Researcher: The target is a DUF1232 domain-containing protein from Myxococcota.

Target sequence: MAENGFAEAMREAILSLPQDLKAMLRVMEDPDLDDQGRVLASGALLHVLSASNAIPGVKGTLALVDDVLVLRLALERIAQTSPEVVTHHREDEPEIFEPWTVQLDAARAYLGDRGVAVLQKAVDGLPKITFQGHSARECARDQDAATWLYDSVHEAIIQQFEIAPDEVARAVKNAHEILAKVSQRA

Starting minibinder: MSEKERLLARARRLFKNPKTFSMEELKDLIEEIEEFLASPKRAELTPKELDLVQRGHRRARLFYDPF

In silico complex, binder last:
């Protein structure tokens, strides 16, 4: 039952990834967002672009699970120092952000504390991420880097992801193997 | 109101109330920001004002071009 709930939540999150990347860009560009929050938003976007993986040995569809979860966890971290900004975006786009909470709850229930801790460690690393010569800190602070990031996300979204729903379900049925691989990093 | 002040007001409005912009208004704002930043008038912006205008440009593009 939890396995099916997790698989469906991740399928929905992966299918919404183009919208979610644009929503994170809108958060990143909010002039009221503090520097730490902007660095985290930039790093989360770079993480998705770089195909970086918080879960070792993850390929294909499971890499997208990593990406969607890191995005959601990053927003929770941003809310710790810029809660008013995050609240504003959640209220402005509830159709985008309300599902994020449900999807994270399903992930927590399935992956457990140890699995989530690995992903939280990936979030801790977001300020140091670099992709194609641009760092999260540069994208947060330098307007040319921010424009490059915007254009890079735009290009990534134009490329279609082929996602087979049964492939997603099969990949997440091996939650024990995912948890074992995650535990190897802890 | 000066051209600078009108541009800044629309950029602030875009961040506070983006749904008040029509597609035509977004297109106009994008073009006006590009022209302003390409002109000597760019030097009239403080660093904070320039940051707002450049972020406003990307935000207007994001709403206008819904890739």
């Amino acid at each position: 039952m939890a396995e099916n709930g997790f698989a469906e939540a991740m399928r929905e999150a992966i299918l919404s990834l183009p919208q979610d990347l644009k929503a994170m860009l809108r958060v990143m560009e909010d002039p009221d967002l503090d520097d730490q929050g902007r660095v985290l938003a930039s790093g989360a976007l770079l993480h998705v672009l770089s195909a970086s993986n918080a879960i070792p040995g993850v390929k294909g569809t499971l890499a997208l699970v990593d990406d969607v979860l890191v995005l959601r966890l990053a927003l929770e971290r941003i809310a710790q120092t810029s809660p008013e900004v995050v609240t504003h975006h959640r209220e402005d786009e509830p159709e985008i952000f309300e599902p994020w909470t449900v999807q994270l709850d399903a992930a927590r229930a399935y992956l457990g504390d140890r699995g989530v801790a690995v992903l939280q460690k990936a979030v801790d690393g977001l300020p140091k991420i670099t992709f194609q010569g641009h760092s999260a800190r540069e994208c947060a602070r330098d307007q040319d880097a921010a424009t490059w990031l915007y254009d890079s996300v735009h290009e990534a979204i134009i490329q279609q992801f082929e996602i087979a729903p049964d492939e997603v379900a099969r990949a997440v049925k091996n939650a024990h193997e995912i948890l074992a691989k995650v535990s190897q990093r802890a | 109101m000066s051209e600078k002040e009108r541009l800044l007001a629309r950029a602030r409005r875009l961040f506070k109330n983006p749904k008040t912009f029509s597609m035509e208004e977004l297109k106009d704002l994008i073009e006006e920001i590009e022209e302003f930043l390409a002109s000597p008038k760019r030097a009239e912006l403080t660093p904070k004002e320039l940051d707002l205008v450049q972020r406003g440009h990307r935000r207007a593009r994001l709403f206008y071009d819904p890739f």

All structures and outcomes here are computed predictions, not experimental measurements.

In your opinion, does R58Y push the binder's affinity up or down?

Modeller: Down, by prediction. Binder R58, in helix 4, forms a salt bridge with target E29 and hydrogen bonds with Q143 and T147. Tyrosine lacks the charge and probably cannot reproduce that network, though the variant has no reliable pose to inspect.

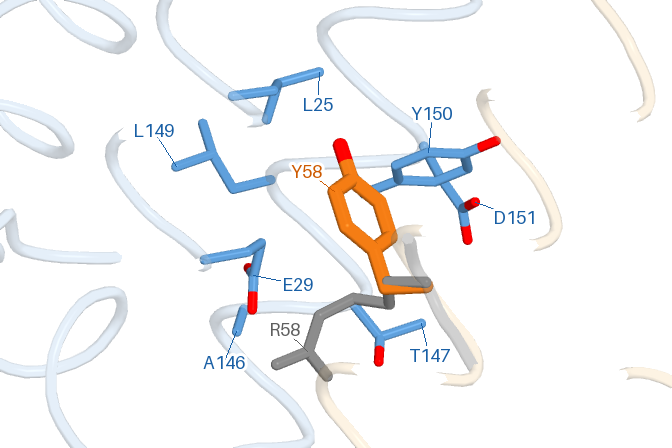
R58Y laid onto the earlier pose, with the old side chain gray, the new one orange and target residues, including E29, T147 and Y150, blue. These views use one predicted model apiece and draw its polar contacts as dashes; the discussion ignores those that don't recur across predictions.

Researcher: Were the binder to carry F15A, how would it fare?

Modeller: Likely on par with the working design, so F15 stays. Its ring, in helix 1, rests against target E29, D30 and P31, whereas alanine only grazes P31. A new hydrogen bond from binder R59 to the backbone of target E29 may offset the loss.

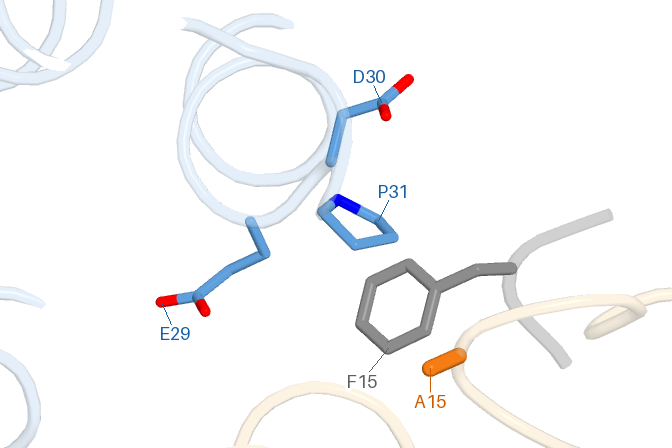
F15A beside target E29, D30 and P31.

Researcher: Is the F15I variant a stronger or weaker binder?

Modeller: Predicted weaker, with no dependable placement on the target. Since alanine is tolerated, losing the ring's contacts is an unlikely explanation by itself. Isoleucine branches close to the backbone and may fit this helical site poorly.

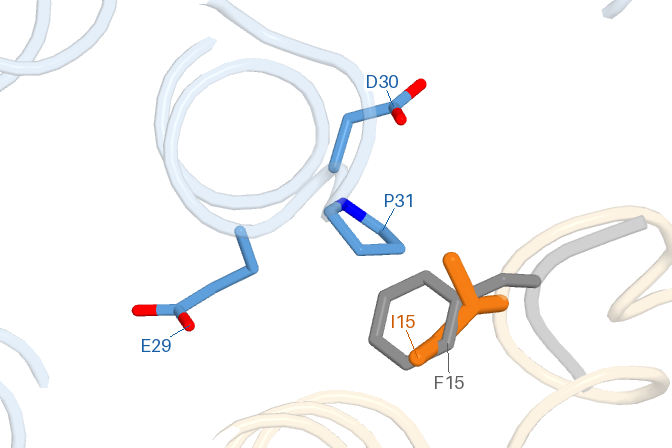
F15I laid onto the earlier pose, near target E29, D30 and P31.

Researcher: Which way does D65E move the affinity?

Modeller: Sharply up in the prediction, and it enters the working design. Binder D65, in the terminal loop, only brushes target H154. Glutamate hydrogen-bonds to target Y150 and, through its backbone, to K22. Its extra methylene plausibly supplies the reach to Y150, though contacts also shift elsewhere, and binder R55 loses its salt bridge with target E29.

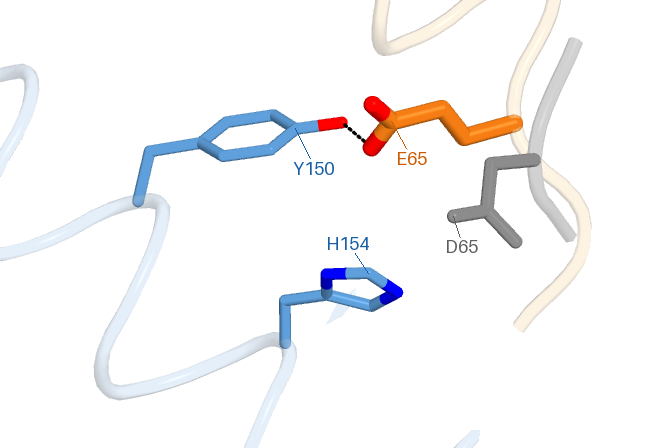
D65E with target Y150 and H154.

Researcher: How would R55N fare against this working design?

Modeller: Likely far worse. Binder R55, in helix 4, now lies against target Q143, and the asparagine variant cannot be placed with confidence. Asparagine is shorter and a poor helix former, which may matter, since that one contact hardly explains so large a drop.

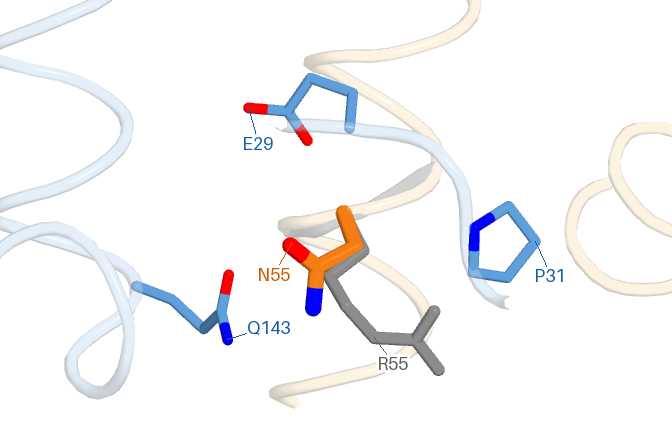
R55N laid onto the earlier pose, near target E29, P31 and Q143.

Researcher: Does F67Q make a stronger or weaker binder?

Modeller: Much weaker, as modelled. The binder's last residue, F67, nestles among target K22, L25, Y150, H154 and I157. The variant's pose is uncertain, but a polar amide probably suits this largely nonpolar patch poorly.

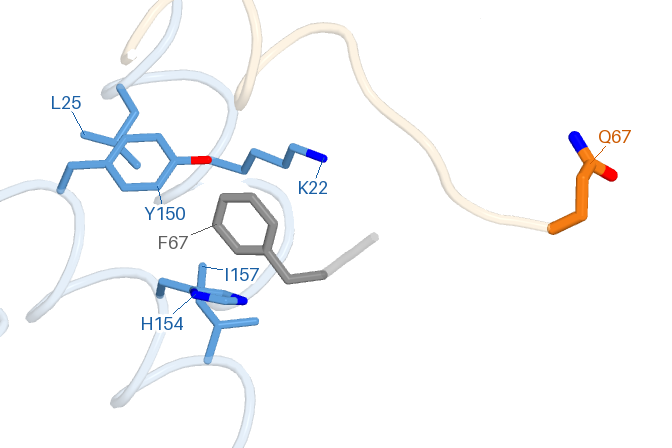
F67Q laid onto the earlier pose, among target K22, L25, Y150, H154 and I157.

Researcher: Would you expect Q54G to raise or lower affinity?

Modeller: I expect a rise, and the substitution is carried forward. Binder Q54, in helix 4, contacts target Q143 and hydrogen-bonds to D144, while glycine scarcely reaches Q143. Next door, however, binder R55 regains its salt bridge with target E29. Removing the side chain may let that neighbour settle more favorably.

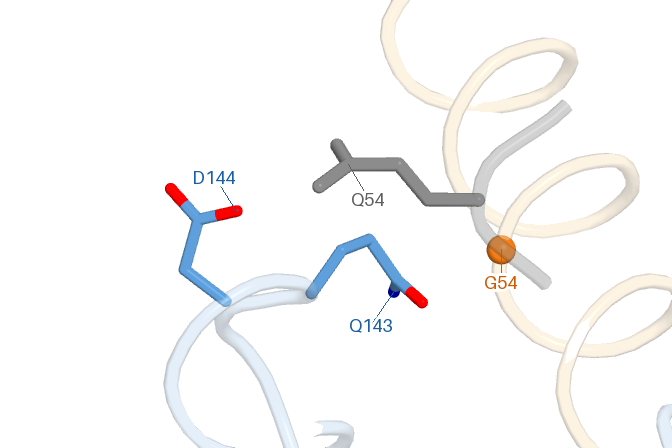
Q54G beside target Q143 and D144.

Researcher: Were the binder to carry E35K, how would it compare?

Modeller: Likely level with the working design, which keeps E35. Neither side chain at this helix 2 position holds a lasting contact with the target, probably why reversing the charge matters little.

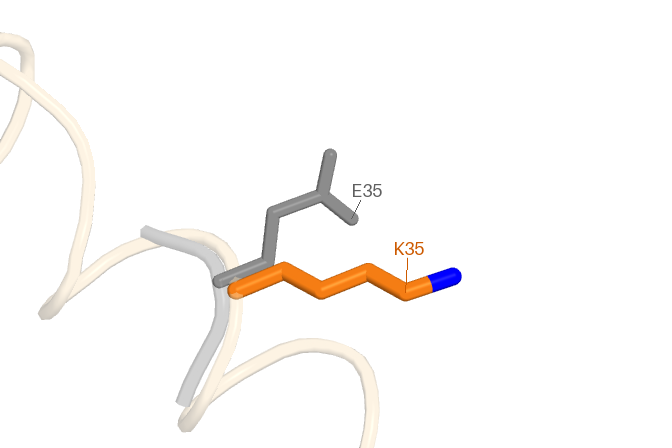
E35K, with no target residue close enough to draw.

Researcher: Is the T46S variant stronger or weaker?

Modeller: Neither, by prediction, so T46 stays. This binder loop position makes no persistent target contact with or without threonine's methyl group.

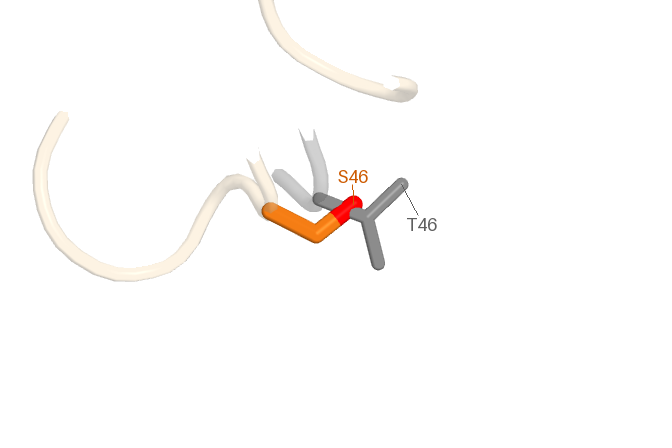
T46S, with no target residue near enough to show.

Researcher: Does L62V send affinity up or down?

Modeller: Far down, as computed. Binder L62, in helix 4, presses against target L25, R26 and Y150. Valine keeps the last two and touches target K22, but loses L25. It is probably too short to fill that hydrophobic spot, and it is also less suited to a helix.

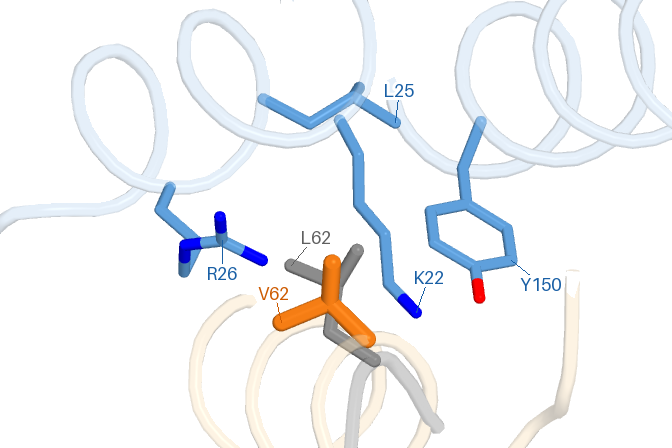
L62V among target K22, L25, R26 and Y150.

Researcher: How would the binder fare with D51Y?

Modeller: Likely worse. Binder D51, in helix 4, hydrogen-bonds to target Q143. Tyrosine instead spreads over target R38 and A140 through Q143, bonding to the A140 backbone. Meanwhile binder R55 loses its own bond to that backbone and its salt bridge with target E29, so the ring seems to gain contacts at the arginine's expense.

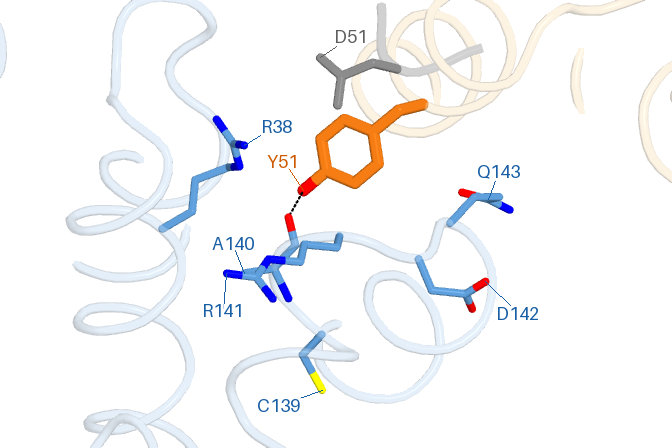
D51Y with target R38 and C139 through Q143.

Researcher: Is F67R stronger or weaker than the working design?

Modeller: Predicted much weaker. Binder F67 lies against target K22, Y150, H154 and I157, and its backbone hydrogen-bonds to K22. Arginine merely skims K22 and I157. Together with the glutamine trial, this suggests the patch needs a nonpolar partner.

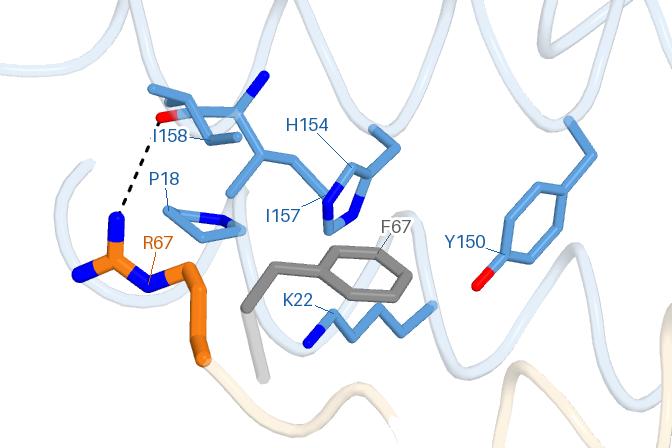
F67R near target K22, Y150, H154 and I157.

Researcher: What is your view of R55F: affinity up or down?

Modeller: Down, in the prediction. Phenylalanine preserves the contacts of binder R55 with target E29 and R38, and removes a positive charge from beside R38. But it gives up the salt bridge to E29 and the hydrogen bond to the target's A140 backbone, which appear to be worth more.

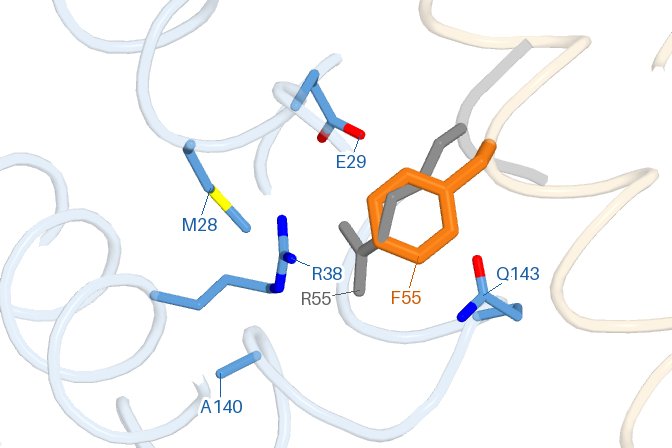
R55F with target E29, R38 and A140.

Researcher: Were the binder to carry F67L, how would it do?

Modeller: Likely worse. Leucine still meets target K22, H154 and I157 and adds I158, but loses Y150 and the backbone hydrogen bond to K22. The drop is smaller than with glutamine or arginine, suggesting that hydrophobicity does part of the job and the broad aromatic ring adds to it.

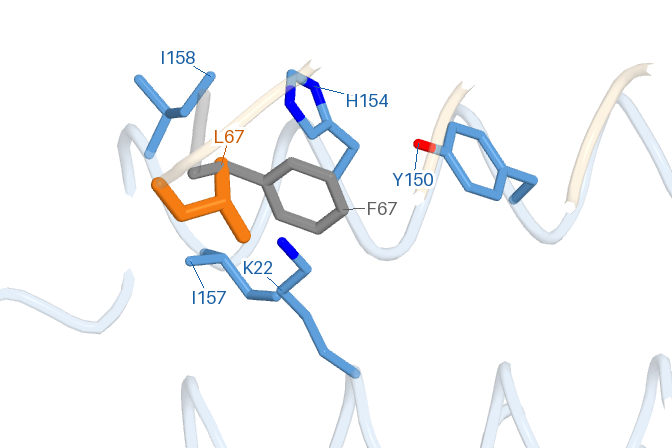
F67L among target K22, Y150, H154, I157 and I158.

Researcher: Does F63D give a stronger or weaker binder?

Modeller: Stronger, as modelled, and it joins the working design. Binder F63, in helix 4, has no consistent target contact at this stage, whereas aspartate forms a salt bridge with target R26. That charge pairing probably helps, although other contacts change too, with binder F15 picking up target E29, D30 and H88.

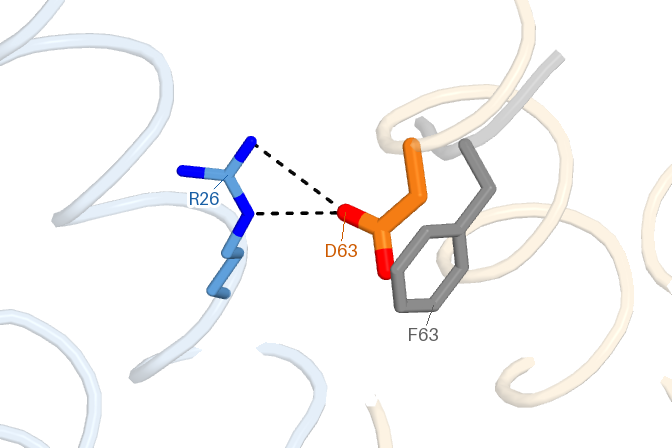
F63D beside target R26.

Researcher: Does R55A push affinity up or down?

Modeller: Down, by prediction. Alanine still touches target E29, but loses the salt bridge, the contact with target R38 and the bond to the A140 backbone. With asparagine and phenylalanine also falling short, this position seems to favor arginine's combination of reach and charge.

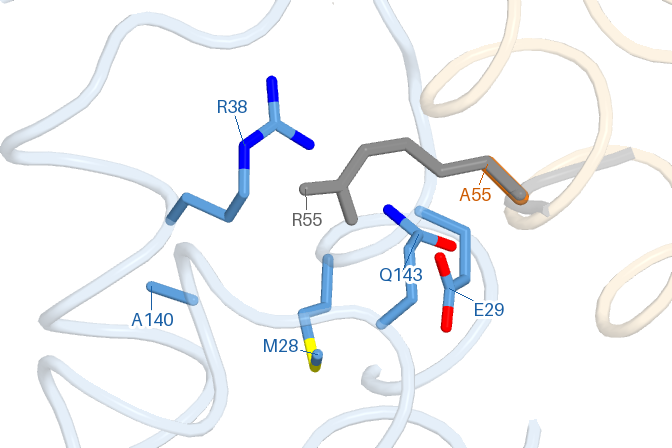
R55A with target E29, R38 and A140.

Researcher: Which design comes out best overall?

Modeller: The one carrying D65E+Q54G+F63D. It is predicted to bind far better than the starting design, with a confidently modelled interface.

Its sequence: MSEKERLLARARRLFKNPKTFSMEELKDLIEEIEEFLASPKRAELTPKELDLVGRGHRRARLDYEPF

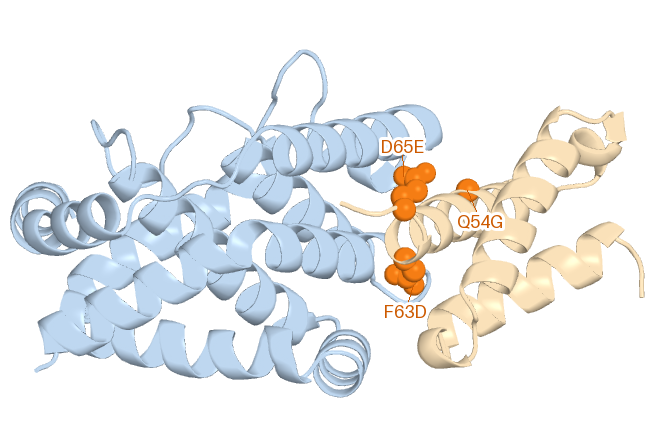
The whole final complex, with the target pale blue, the binder pale orange and the side chains that differ from the start as orange spheres.

Researcher: What does this target want from a binder?

Modeller: The predictions favor an interface carried by the binder's helix 4 and terminal loop, with two nonpolar anchors. Leucine at 62 reaches target L25 and Y150, and phenylalanine at 67 covers target K22, Y150, H154 and I157.

Around them, the predictions favor polar side chains of matching charge and length: arginines at 55 and 58 for target E29, aspartate at 63 for target R26, glutamate at 65 for target Y150, and a compact aspartate at 51 for target Q143. Glycine is preferred to glutamine at 54, perhaps through its effect on binder R55. Binder position 15 accepts phenylalanine or alanine, and the substitutions tried at 35 and 46 make little difference.

They argue against branching near the backbone, as with isoleucine at 15 or valine at 62, against polar or smaller side chains at 67, and against replacing R55 or R58. They also disfavor a bulky tyrosine at 51, which touches more of the target but appears to displace a neighbour's more useful bonds.